Nanobody variants against an Immunity 22 family protein

Target, an Immunity 22 family protein from Gammaproteobacteria (possibly one domain of it): MIQCNSLTDLINLSIDKGDDLNCWIYTNISTWNNSPSSAKFFFIDEDEVYDMADDEVYETENGGYLPLTLRELDLYPWFESGTLVGVIENASITQAPGQNEVDRFIFAANYYREYDDFYDYPDTSA

Starting nanobody: QVQLVESGGGLVQVGGSLRLSCVVSGSVSSLNQMGWYRQAPGKRREMVADIRFRDRITYAGSVKGRFTISRDNAKKTSYLQMNNVKPEDTGVYYCRLMTNNEYWGQGTQVTVSS

Folding the sequences together gives this model.
């Protein structure tokens, strides 16, 4: 399990390793919706959770399992790790993002979550 | 409303093959991530196979090389081809769709007989 405590950390990790992590990213959805810069992100491999003892996990409302130590965080699936890499690439976001890139990331992530598709940015490279 | 309906379960002999289908109905803009899970009696539901963005595929170690997941986005359908089945493959197989929400089918029974 890998934890990111900021959007910058999340973006940097996703650019660096996101295609190789092959897991779901969990967050508190209320925090993401109301104050995305305050959200924390958890990369959780289902195989690792599956190998945990029955008393080390809890069953989520939807029938999945998470580590018991995370129960109080009210975590919910937010993005698959490879999908988030796609969001970052489509939005042309780079490592060490400035605030404008972070704001662009928030928009792009919310768009994808609402429409199950990437935002169509105008083509300015012609 | 989004609904997932599994089909294709049944009895199959050890070493045999079976193909499961999951059809998605209702308003979804795309099939972002679809997966197959299974549950044996007295055990937790476990991931079997998952197909994600850009057709990235993950298999549980116990089925790798024997099972194949695929999808047809035009038909809103996911498939699980089960080859060389073993007794430990017996269980209820559930289809899962992950978008900005999580949807499950009602399950289809697969029984592997010797």
């Amino acid at each position: 399990m890998i934890q990111c405590n900021s959007l910058t950390d999340l973006i940097n990790l996703s650019i660096d390793k996101g295609d190789d992590l092959n897991c779901w990213i969990y967050t508190n959805i209320s925090t993401w919706n109301n104050s995305p810069s305050s959200a924390k992100f958890f990369f959780i491999d289902e195989d690792e959770v599956y190998d945990m003892a029955d008393d080390e996990v809890y069953e989520t409302e939807n029938g999945g399992y998470l580590p018991l130590t995370l129960r109080e965080l009210d975590l919910y699936p937010w993005f698959e790790s490879g999908t988030l890499v796609g969001v970052i690439e489509n939005a042309s976001i780079t490592q060490a993002p400035g605030q404008n890139e972070v704001d662009r990331f928030i928009f792009a992530a919310n768009y994808y979550r609402e429409y199950d598709d990437f935002y169509d940015y105008p083509d300015t490279s012609a | 409303q989004v609904q997932l309906v599994e089909s294709g379960g049944g009895l199959v002999q050890v070493g045999g093959s079976l193909r499961l289908s999951c059809v998605v109905s209702g308003s979804v803009s795309s099939l972002n991530q679809m997966g197959w899970y299974r549950q044996a009696p007295g055990k937790r539901r476990e991931m079997v196979a998952d197909i994600r963005f850009r057709d990235r595929i993950t298999y549980a170690g116990s089925v790798k090389g024997r099972f194949t997941i695929s999808r047809d986005n035009a038909k809103k359908t996911s498939y699980l081809q089960m080859n060389n089945v073993k007794p430990e493959d017996t269980g209820v197989y559930y289809c899962r769709l992950m978008t900005n929400n999580e949807y499950w089918g009602q399950g289809t029974q697969v029984t592997v007989s010797s």

The site is largely acidic and aromatic. On the target, it includes Trp24, Pro77 and Glu80 in strands, Glu46, Tyr50 and Tyr112 to Tyr115 in helices, and Asp116 and Asp117 in a loop. The nanobody meets it with all three CDR loops and part of its framework. Numbering runs sequentially along each chain rather than by an antibody scheme, and every mutation is in the nanobody. All structures and effects described here are computed predictions, not measurements.

1. What does aspartate in place of Arg52 do in CDR2? Result: It ranks lower than the starting design. Arg52 hydrogen-bonds to the backbone of the target's Asn22 and lies against its Glu80, while the variant cannot be placed reliably. A short acidic side chain probably lacks the reach and is repelled by Glu80.

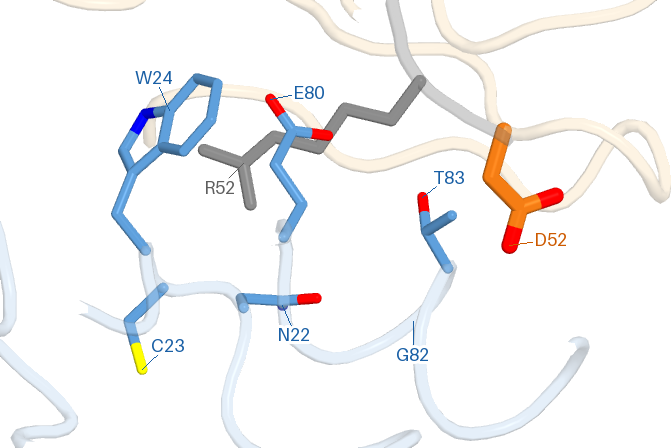
Aspartate in place of Arg52 near the target's Asn22 and Glu80, with the old side chain gray, the new one orange and target residues blue. Here and below, any dashes link polar atoms that lie close in one sampled model; the text goes by what most predictions agree on, which may be fewer bonds.

2. What about glutamine in place of Asn32, threonine in place of Phe53 and glycine in place of Asn101? Result: The variant comes out ahead in the prediction and becomes the best design so far. In CDR1, the longer Gln32 turns glancing contact into packing against the target's Trp24, Thr83 and Tyr112, with hydrogen bonds to Thr83 and the Glu80 backbone. Thr53 trades packing on the target's Thr83 and Phe118 for a hydrogen bond to Thr83. Gly101, in CDR3, only grazes the target. The three mutations share the credit.

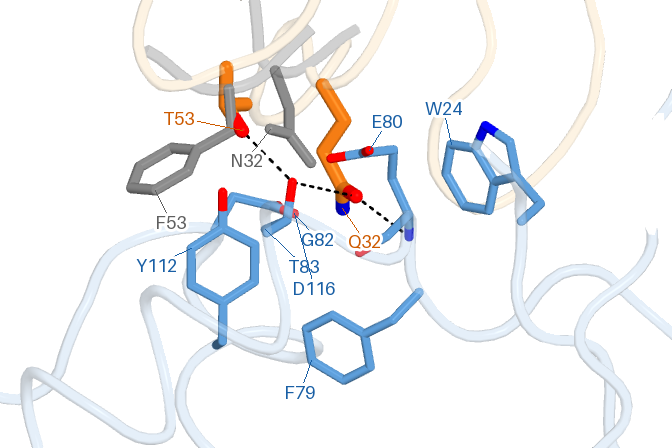
Glutamine in place of Asn32 and threonine in place of Phe53, with the target's Trp24, Glu80, Thr83 and Tyr112.

3. How do histidine in place of Gln32, glutamine in place of Arg52 and tyrosine in place of Arg96 fare? Result: They rank far lower, and the complex has no dependable arrangement. Besides replacing well-connected Gln32, they remove the salt bridges from Arg52 to the target's Glu80 and from Arg96, in CDR3, to its Glu46. Losing two positive charges on an acidic surface is a plausible cause.

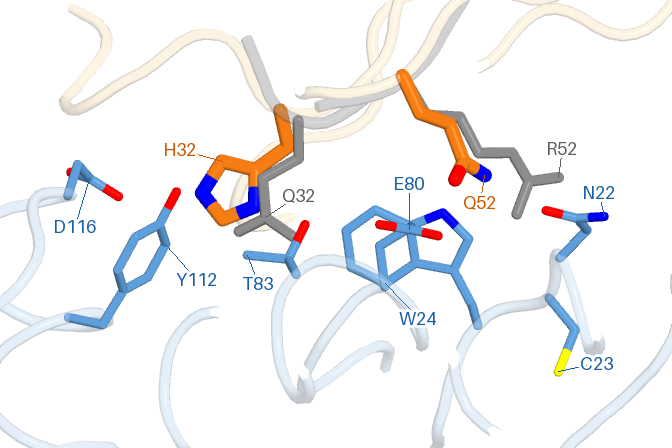
Histidine in place of Gln32 and glutamine in place of Arg52, laid onto the earlier design's pose near the target's Asn22, Trp24 and Glu80.

4. What follows from glycine in place of Ser30 and glutamine in place of Arg54? Result: The pair is predicted to be harmful. Gly30 gives up serine's hydrogen bond to the target's Tyr112 and most of its contact with Asp116. Neutral Gln54 loses salt bridges to the target's Asp19 and Glu89. Gln32 also loosens, and new framework contacts apparently do not compensate.

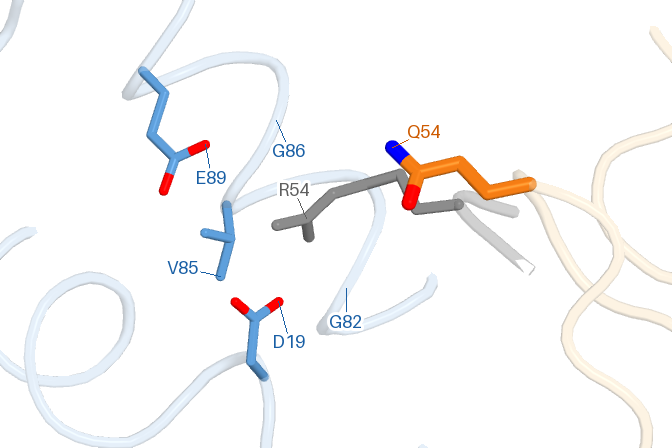
Glutamine in place of Arg54, with the target's Asp19, Gly82 and Glu89.

5. What happens with tyrosine in place of Arg54, glutamine in place of Asn100 and alanine in place of Gly101? Result: This variant comes out behind in the prediction. Gln100 improves on a faint contact by hydrogen-bonding to the backbone of the target's Tyr112 and Arg113, and Ala101 brushes its Pro77. However, Tyr54 makes none of arginine's salt bridges and Gln32 loses several contacts, which may outweigh the gain.

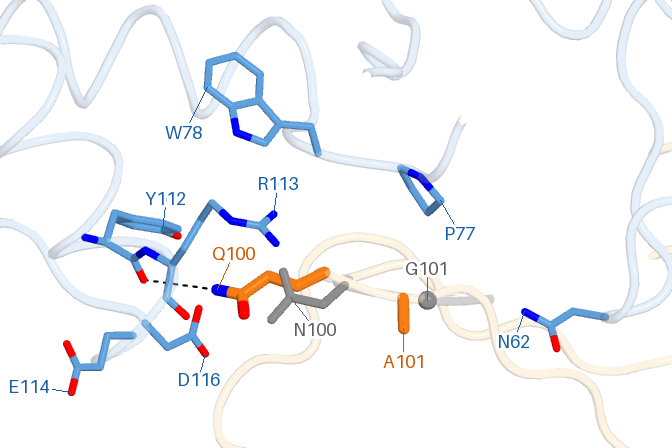
Glutamine in place of Asn100 and alanine in place of Gly101, with the target's Pro77, Tyr112 and Arg113.

6. How does CDR1 respond to tyrosine in place of Ser29 and arginine in place of Ser30? Result: The pair is predicted to be helpful and is carried forward. Both new residues pack against the target's Asp116 and hydrogen-bond to it through their backbones. Arg30 also lies on the target's Tyr112 and forms a salt bridge with Asp117, bringing a charge that likely suits this acidic loop. The nanobody shifts, loosening some Gln32 contacts while its framework Arg45 pairs with the target's Glu59.

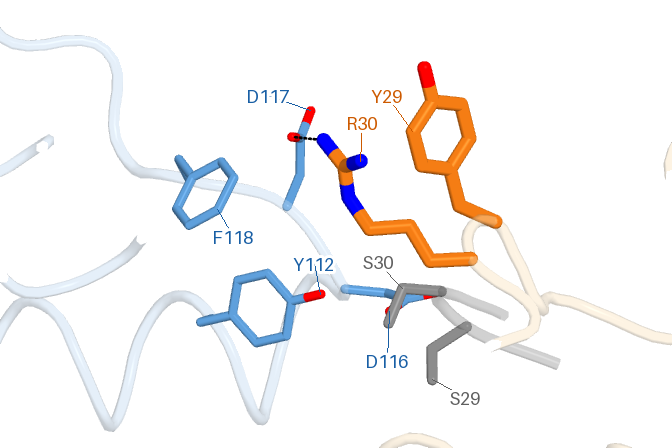
Tyrosine in place of Ser29 and arginine in place of Ser30, with the target's Tyr112, Asp116 and Asp117.

7. What is the effect of tryptophan in place of Gly101? Result: It ranks far lower than the best design so far. Gly101 just skims the target's Tyr76, and with tryptophan the placement becomes uncertain. The large ring may not fit, or CDR3 may need glycine's backbone freedom.

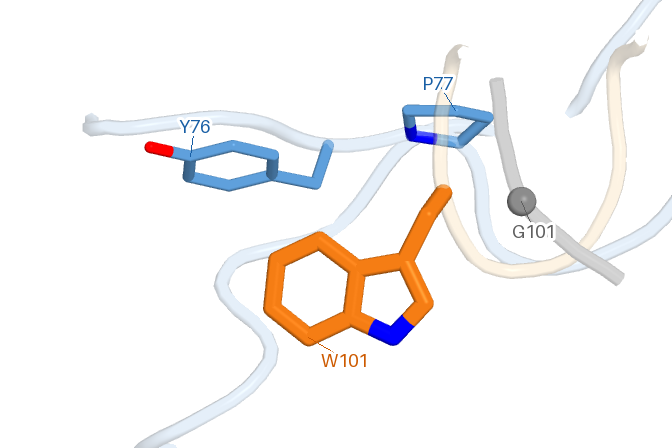
Tryptophan in place of Gly101, with the target's Tyr76 and Pro77.

8. And glycine in place of Asn100? Result: The prediction puts it behind. Asn100 hydrogen-bonds to the backbone of the target's Arg113, whereas glycine makes only faint contacts there and with Trp24, Pro77 and Trp78. Thr53 also loses a hydrogen bond to the target's Glu80. Having no side chain at position 100 may leave CDR3 less well seated.

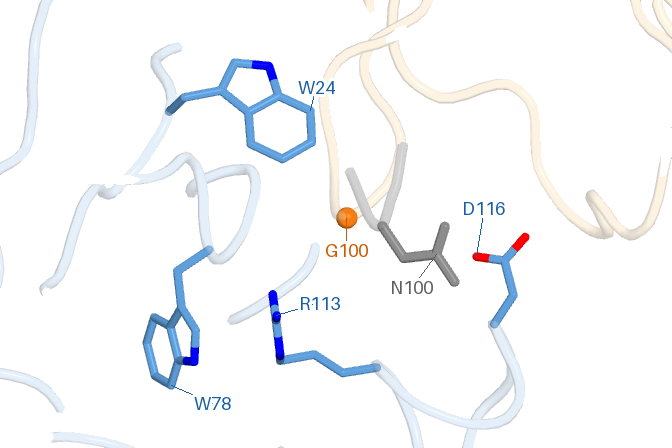
Glycine in place of Asn100, with the target's Trp24, Trp78 and Arg113.

9. What do leucine in place of Met98 and asparagine in place of Glu102 do in CDR3? Result: Together they are predicted to be very harmful, and no trustworthy pose emerges. Met98 rests on the target's Trp24 and Pro77, and Glu102 on its Asn62. Branched leucine may fit those rings less well than flexible methionine, but either mutation could be responsible.

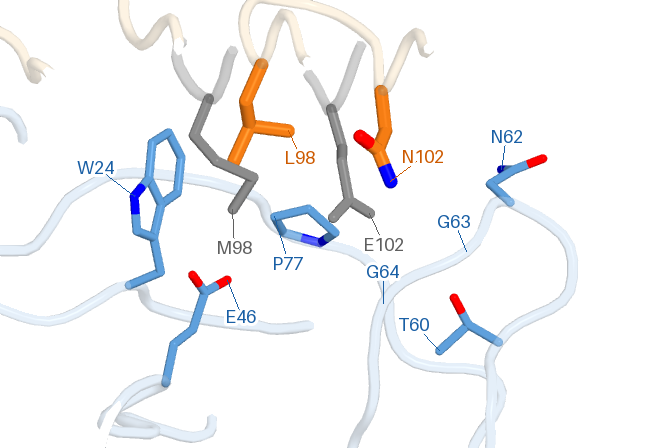
Leucine in place of Met98 and asparagine in place of Glu102, with the target's Trp24, Asn62 and Pro77.

10. How about methionine in place of Gln32 and leucine in place of Tyr59? Result: The variant ranks far lower, with its position on the target unresolved. Methionine cannot reproduce glutamine's hydrogen bond to the target's Thr83. Tyr59, in CDR2, has no lasting target contact, so any effect there would probably act through the nanobody's own structure.

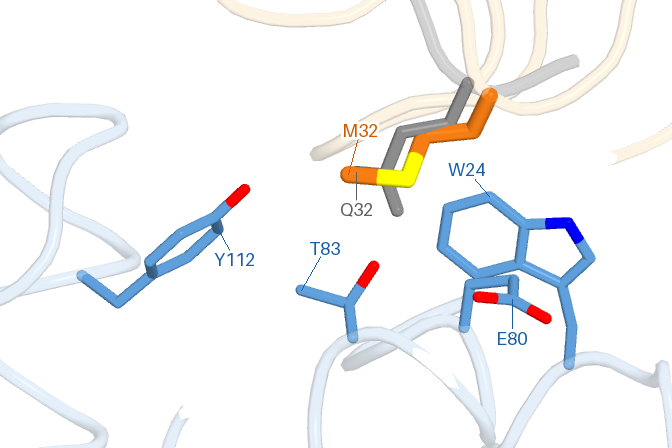
Methionine in place of Gln32, with the target's Trp24 and Thr83.

11. What comes of valine in place of Tyr29 and alanine in place of Gly101? Result: They come out far behind in the prediction. Val29 keeps the backbone hydrogen bond to the target's Asp116 but loses the ring's packing, and Ala101 has no consistent contact. Salt bridges from Arg45 to the target's Glu59 and from Arg52 to its Asp47 also vanish, suggesting a wider disturbance.

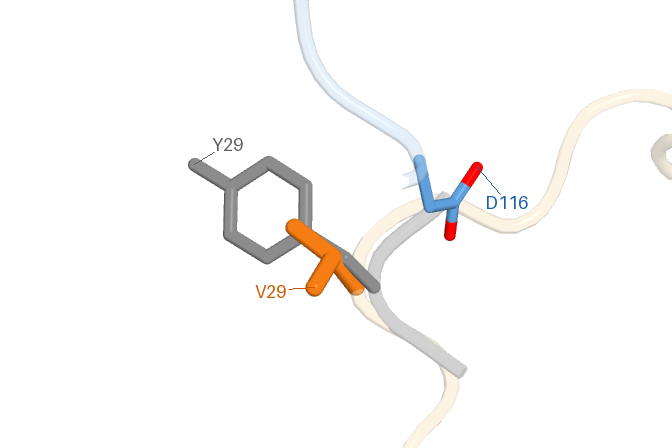
Valine in place of Tyr29, beside the target's Asp116.

12. What if the variant has valine in place of Tyr29, tyrosine in place of Arg54 and tyrosine in place of Thr99? Result: It ranks lower. Tyr99, in CDR3, gains packing and a hydrogen bond with the target's Asp116, but Val29 hardly reaches that residue and Arg30 stops packing on it. Tyr54 loses only a marginal contact with the target's Asp19. The CDR3 gain may not repay the CDR1 losses.

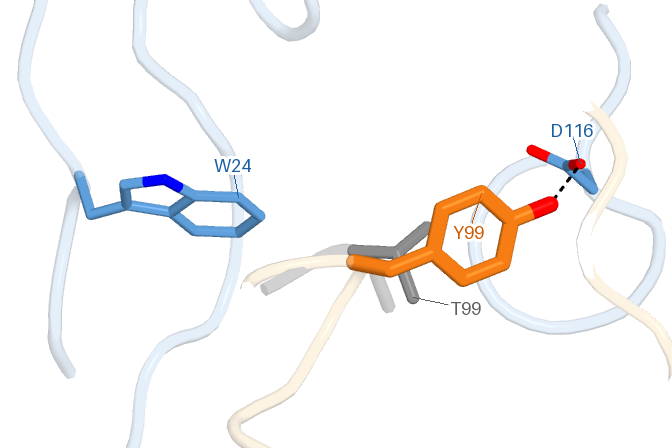
Tyrosine in place of Thr99, with the target's Trp24 and Asp116.

13. How do isoleucine in place of Gln33, histidine in place of Arg56 and asparagine in place of Thr58 compare? Result: The set is predicted to be harmful. In CDR1, nonpolar Ile33 replaces hydrogen bonds to the target's Trp24 and Glu46 with packing on Trp24 and Glu80. In CDR2, His56 drops a salt bridge to the target's Asp47, and position 58 stays peripheral. Tyr29 and Arg30 lose contacts too, so the cost may be spread out.

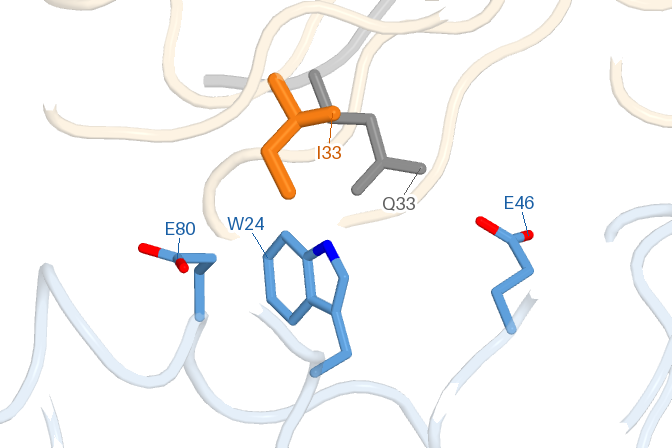
Isoleucine in place of Gln33, with the target's Trp24, Glu46 and Glu80.

14. What does asparagine in place of Thr99 do? Result: It ranks higher and becomes the best design so far. Both side chains sit only lightly against the target's Trp24 and Asp116, so the contacts do not explain the gain.

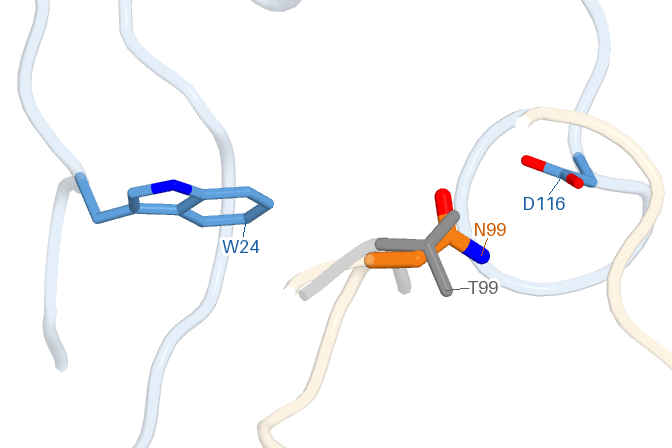
Asparagine in place of Thr99, with the target's Trp24 and Asp116.

15. What happens with asparagine in place of Arg52, lysine in place of Arg54 and arginine in place of Asn100? Result: The prediction leaves this variant far behind. Lys54 preserves a salt bridge to the target's Asp19, and Arg100 keeps the contacts with its Arg113 while adding a salt bridge to Asp116. But Asn52 loses the links to the target's Asn22 and Asp47, and Arg30 loses its salt bridge to Asp117. Replacing Arg52 is a likely contributor, as it is harmful on its own in variant 1.

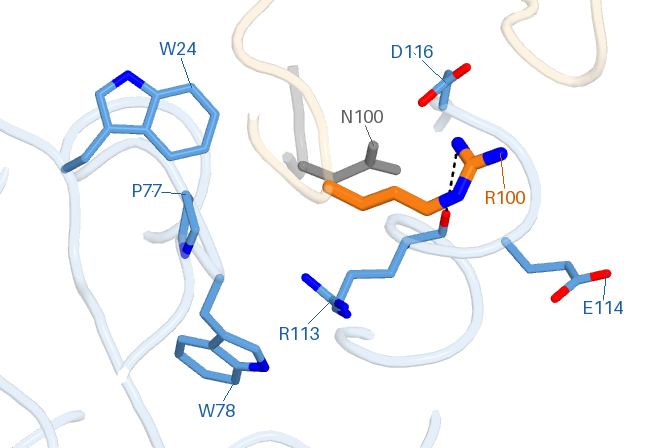
Arginine in place of Asn100, with the target's Arg113 and Asp116.

16. What about tyrosine in place of Arg30 and isoleucine in place of Glu102? Result: They rank far lower and yield no convincing complex. Arg30 hydrogen-bonds to the target's Asp116 and pairs with Asp117, while Glu102 makes only light contacts around the target's Asn62. The lost salt bridge may matter, though variant 9 also changes Glu102 and fares similarly.

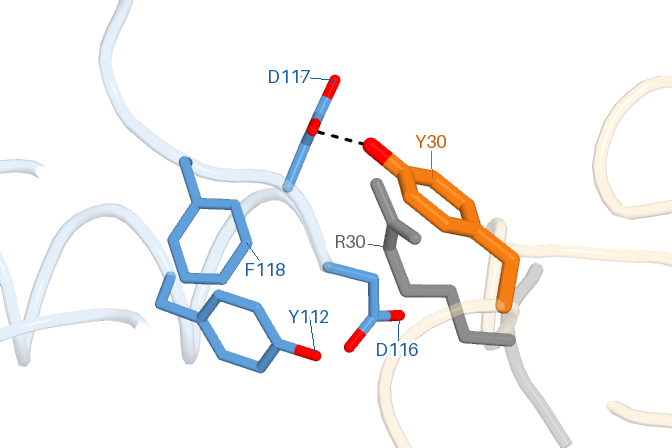
Tyrosine in place of Arg30, with the target's Asp116 and Asp117.

17. What is the effect of lysine in place of Arg54 and lysine in place of Arg96? Result: The pair is predicted to be harmless, ranking about level, and is not carried forward. Lys96 maintains the salt bridge to the target's Glu46, suggesting that either positive side chain serves. Lys54 lets go of the target's Asp19 with no evident net cost.

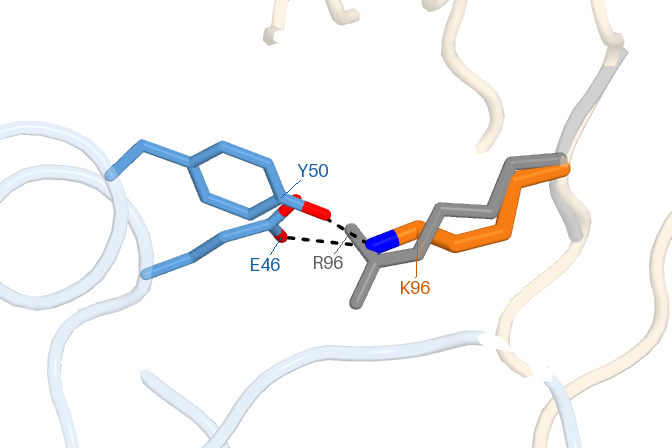
Lysine in place of Arg96, with the target's Glu46 and Tyr50.

18. How do lysine in place of Ser27, asparagine in place of Arg54 and serine in place of Asn100 fare? Result: They come out ahead in the prediction and are kept. Lys27 gives a previously unengaged CDR1 position a salt bridge to the target's Glu114. Asn54 leaves the target's Asp19, and Ser100 still rests on its Arg113 without the hydrogen bond. Tyr29 gains packing on the target's Tyr115, while Gln32 moves from the target's Trp24 and Thr83 to Asp116. The new charge pair may drive the gain, but no variant isolates it.

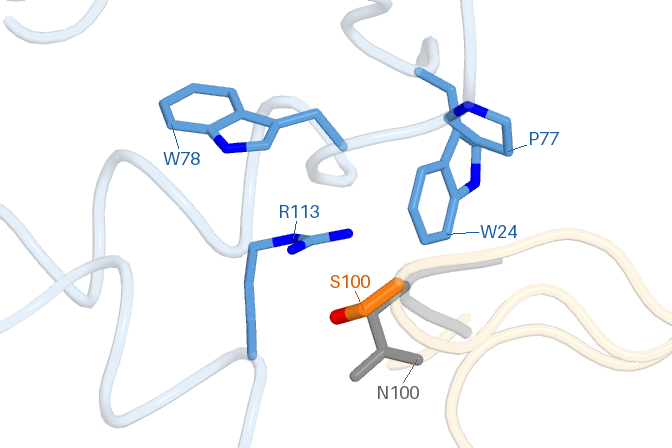
Serine in place of Asn100, with the target's Trp24, Pro77 and Arg113.

Variant 18 is the best overall, combining the mutations of variants 2, 6, 14 and 18. It ranks far higher than the start, and its interface is predicted with confidence.

Final nanobody: QVQLVESGGGLVQVGGSLRLSCVVSGKVYRLQQMGWYRQAPGKRREMVADIRTNDRITYAGSVKGRFTISRDNAKKTSYLQMNNVKPEDTGVYYCRLMNSGEYWGQGTQVTVSS

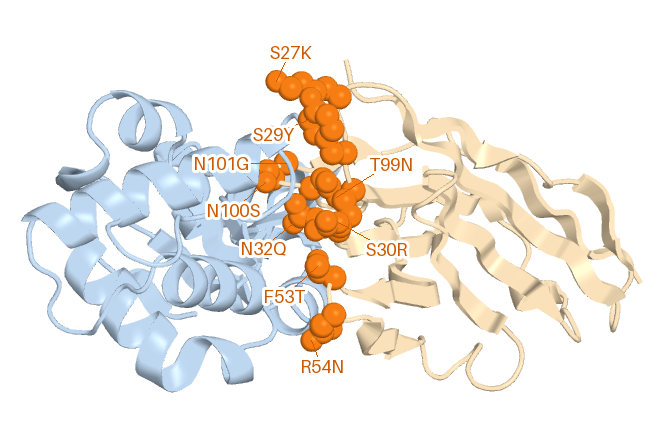
The final complex, with the target pale blue, the nanobody pale orange and side chains that differ from the start as orange spheres.

For this target, the predictions favor positive side chains that reach its acidic residues. The nanobody's Lys27 meets Glu114, Arg30 meets Asp117, Arg52 meets Glu80, and Arg96 meets Glu46, where lysine also appears acceptable. Framework Arg44 and Arg45 pair with the target's Asp54 and Glu59. Position 54 can do without its charge.

They also favor hydrogen bonds around the target's Asp116, supplied by the backbones of Tyr29 and Arg30 and by polar Gln32 and Asn99. For packing, the preferred design has aromatic Tyr29 on the target's Tyr115, polar Gln33 on its Trp24, flexible Met98 on its Trp24 and Pro77, and small Ser100 on its Arg113.

The clearest things to avoid, each predicted to be harmful alone, are aspartate at nanobody position 52, glycine at 100 and tryptophan at 101, where glycine is favored. Replacing Gln32, Gln33, Met98 or Glu102, or putting valine at 29, also looks risky, though that evidence comes only from combined mutations.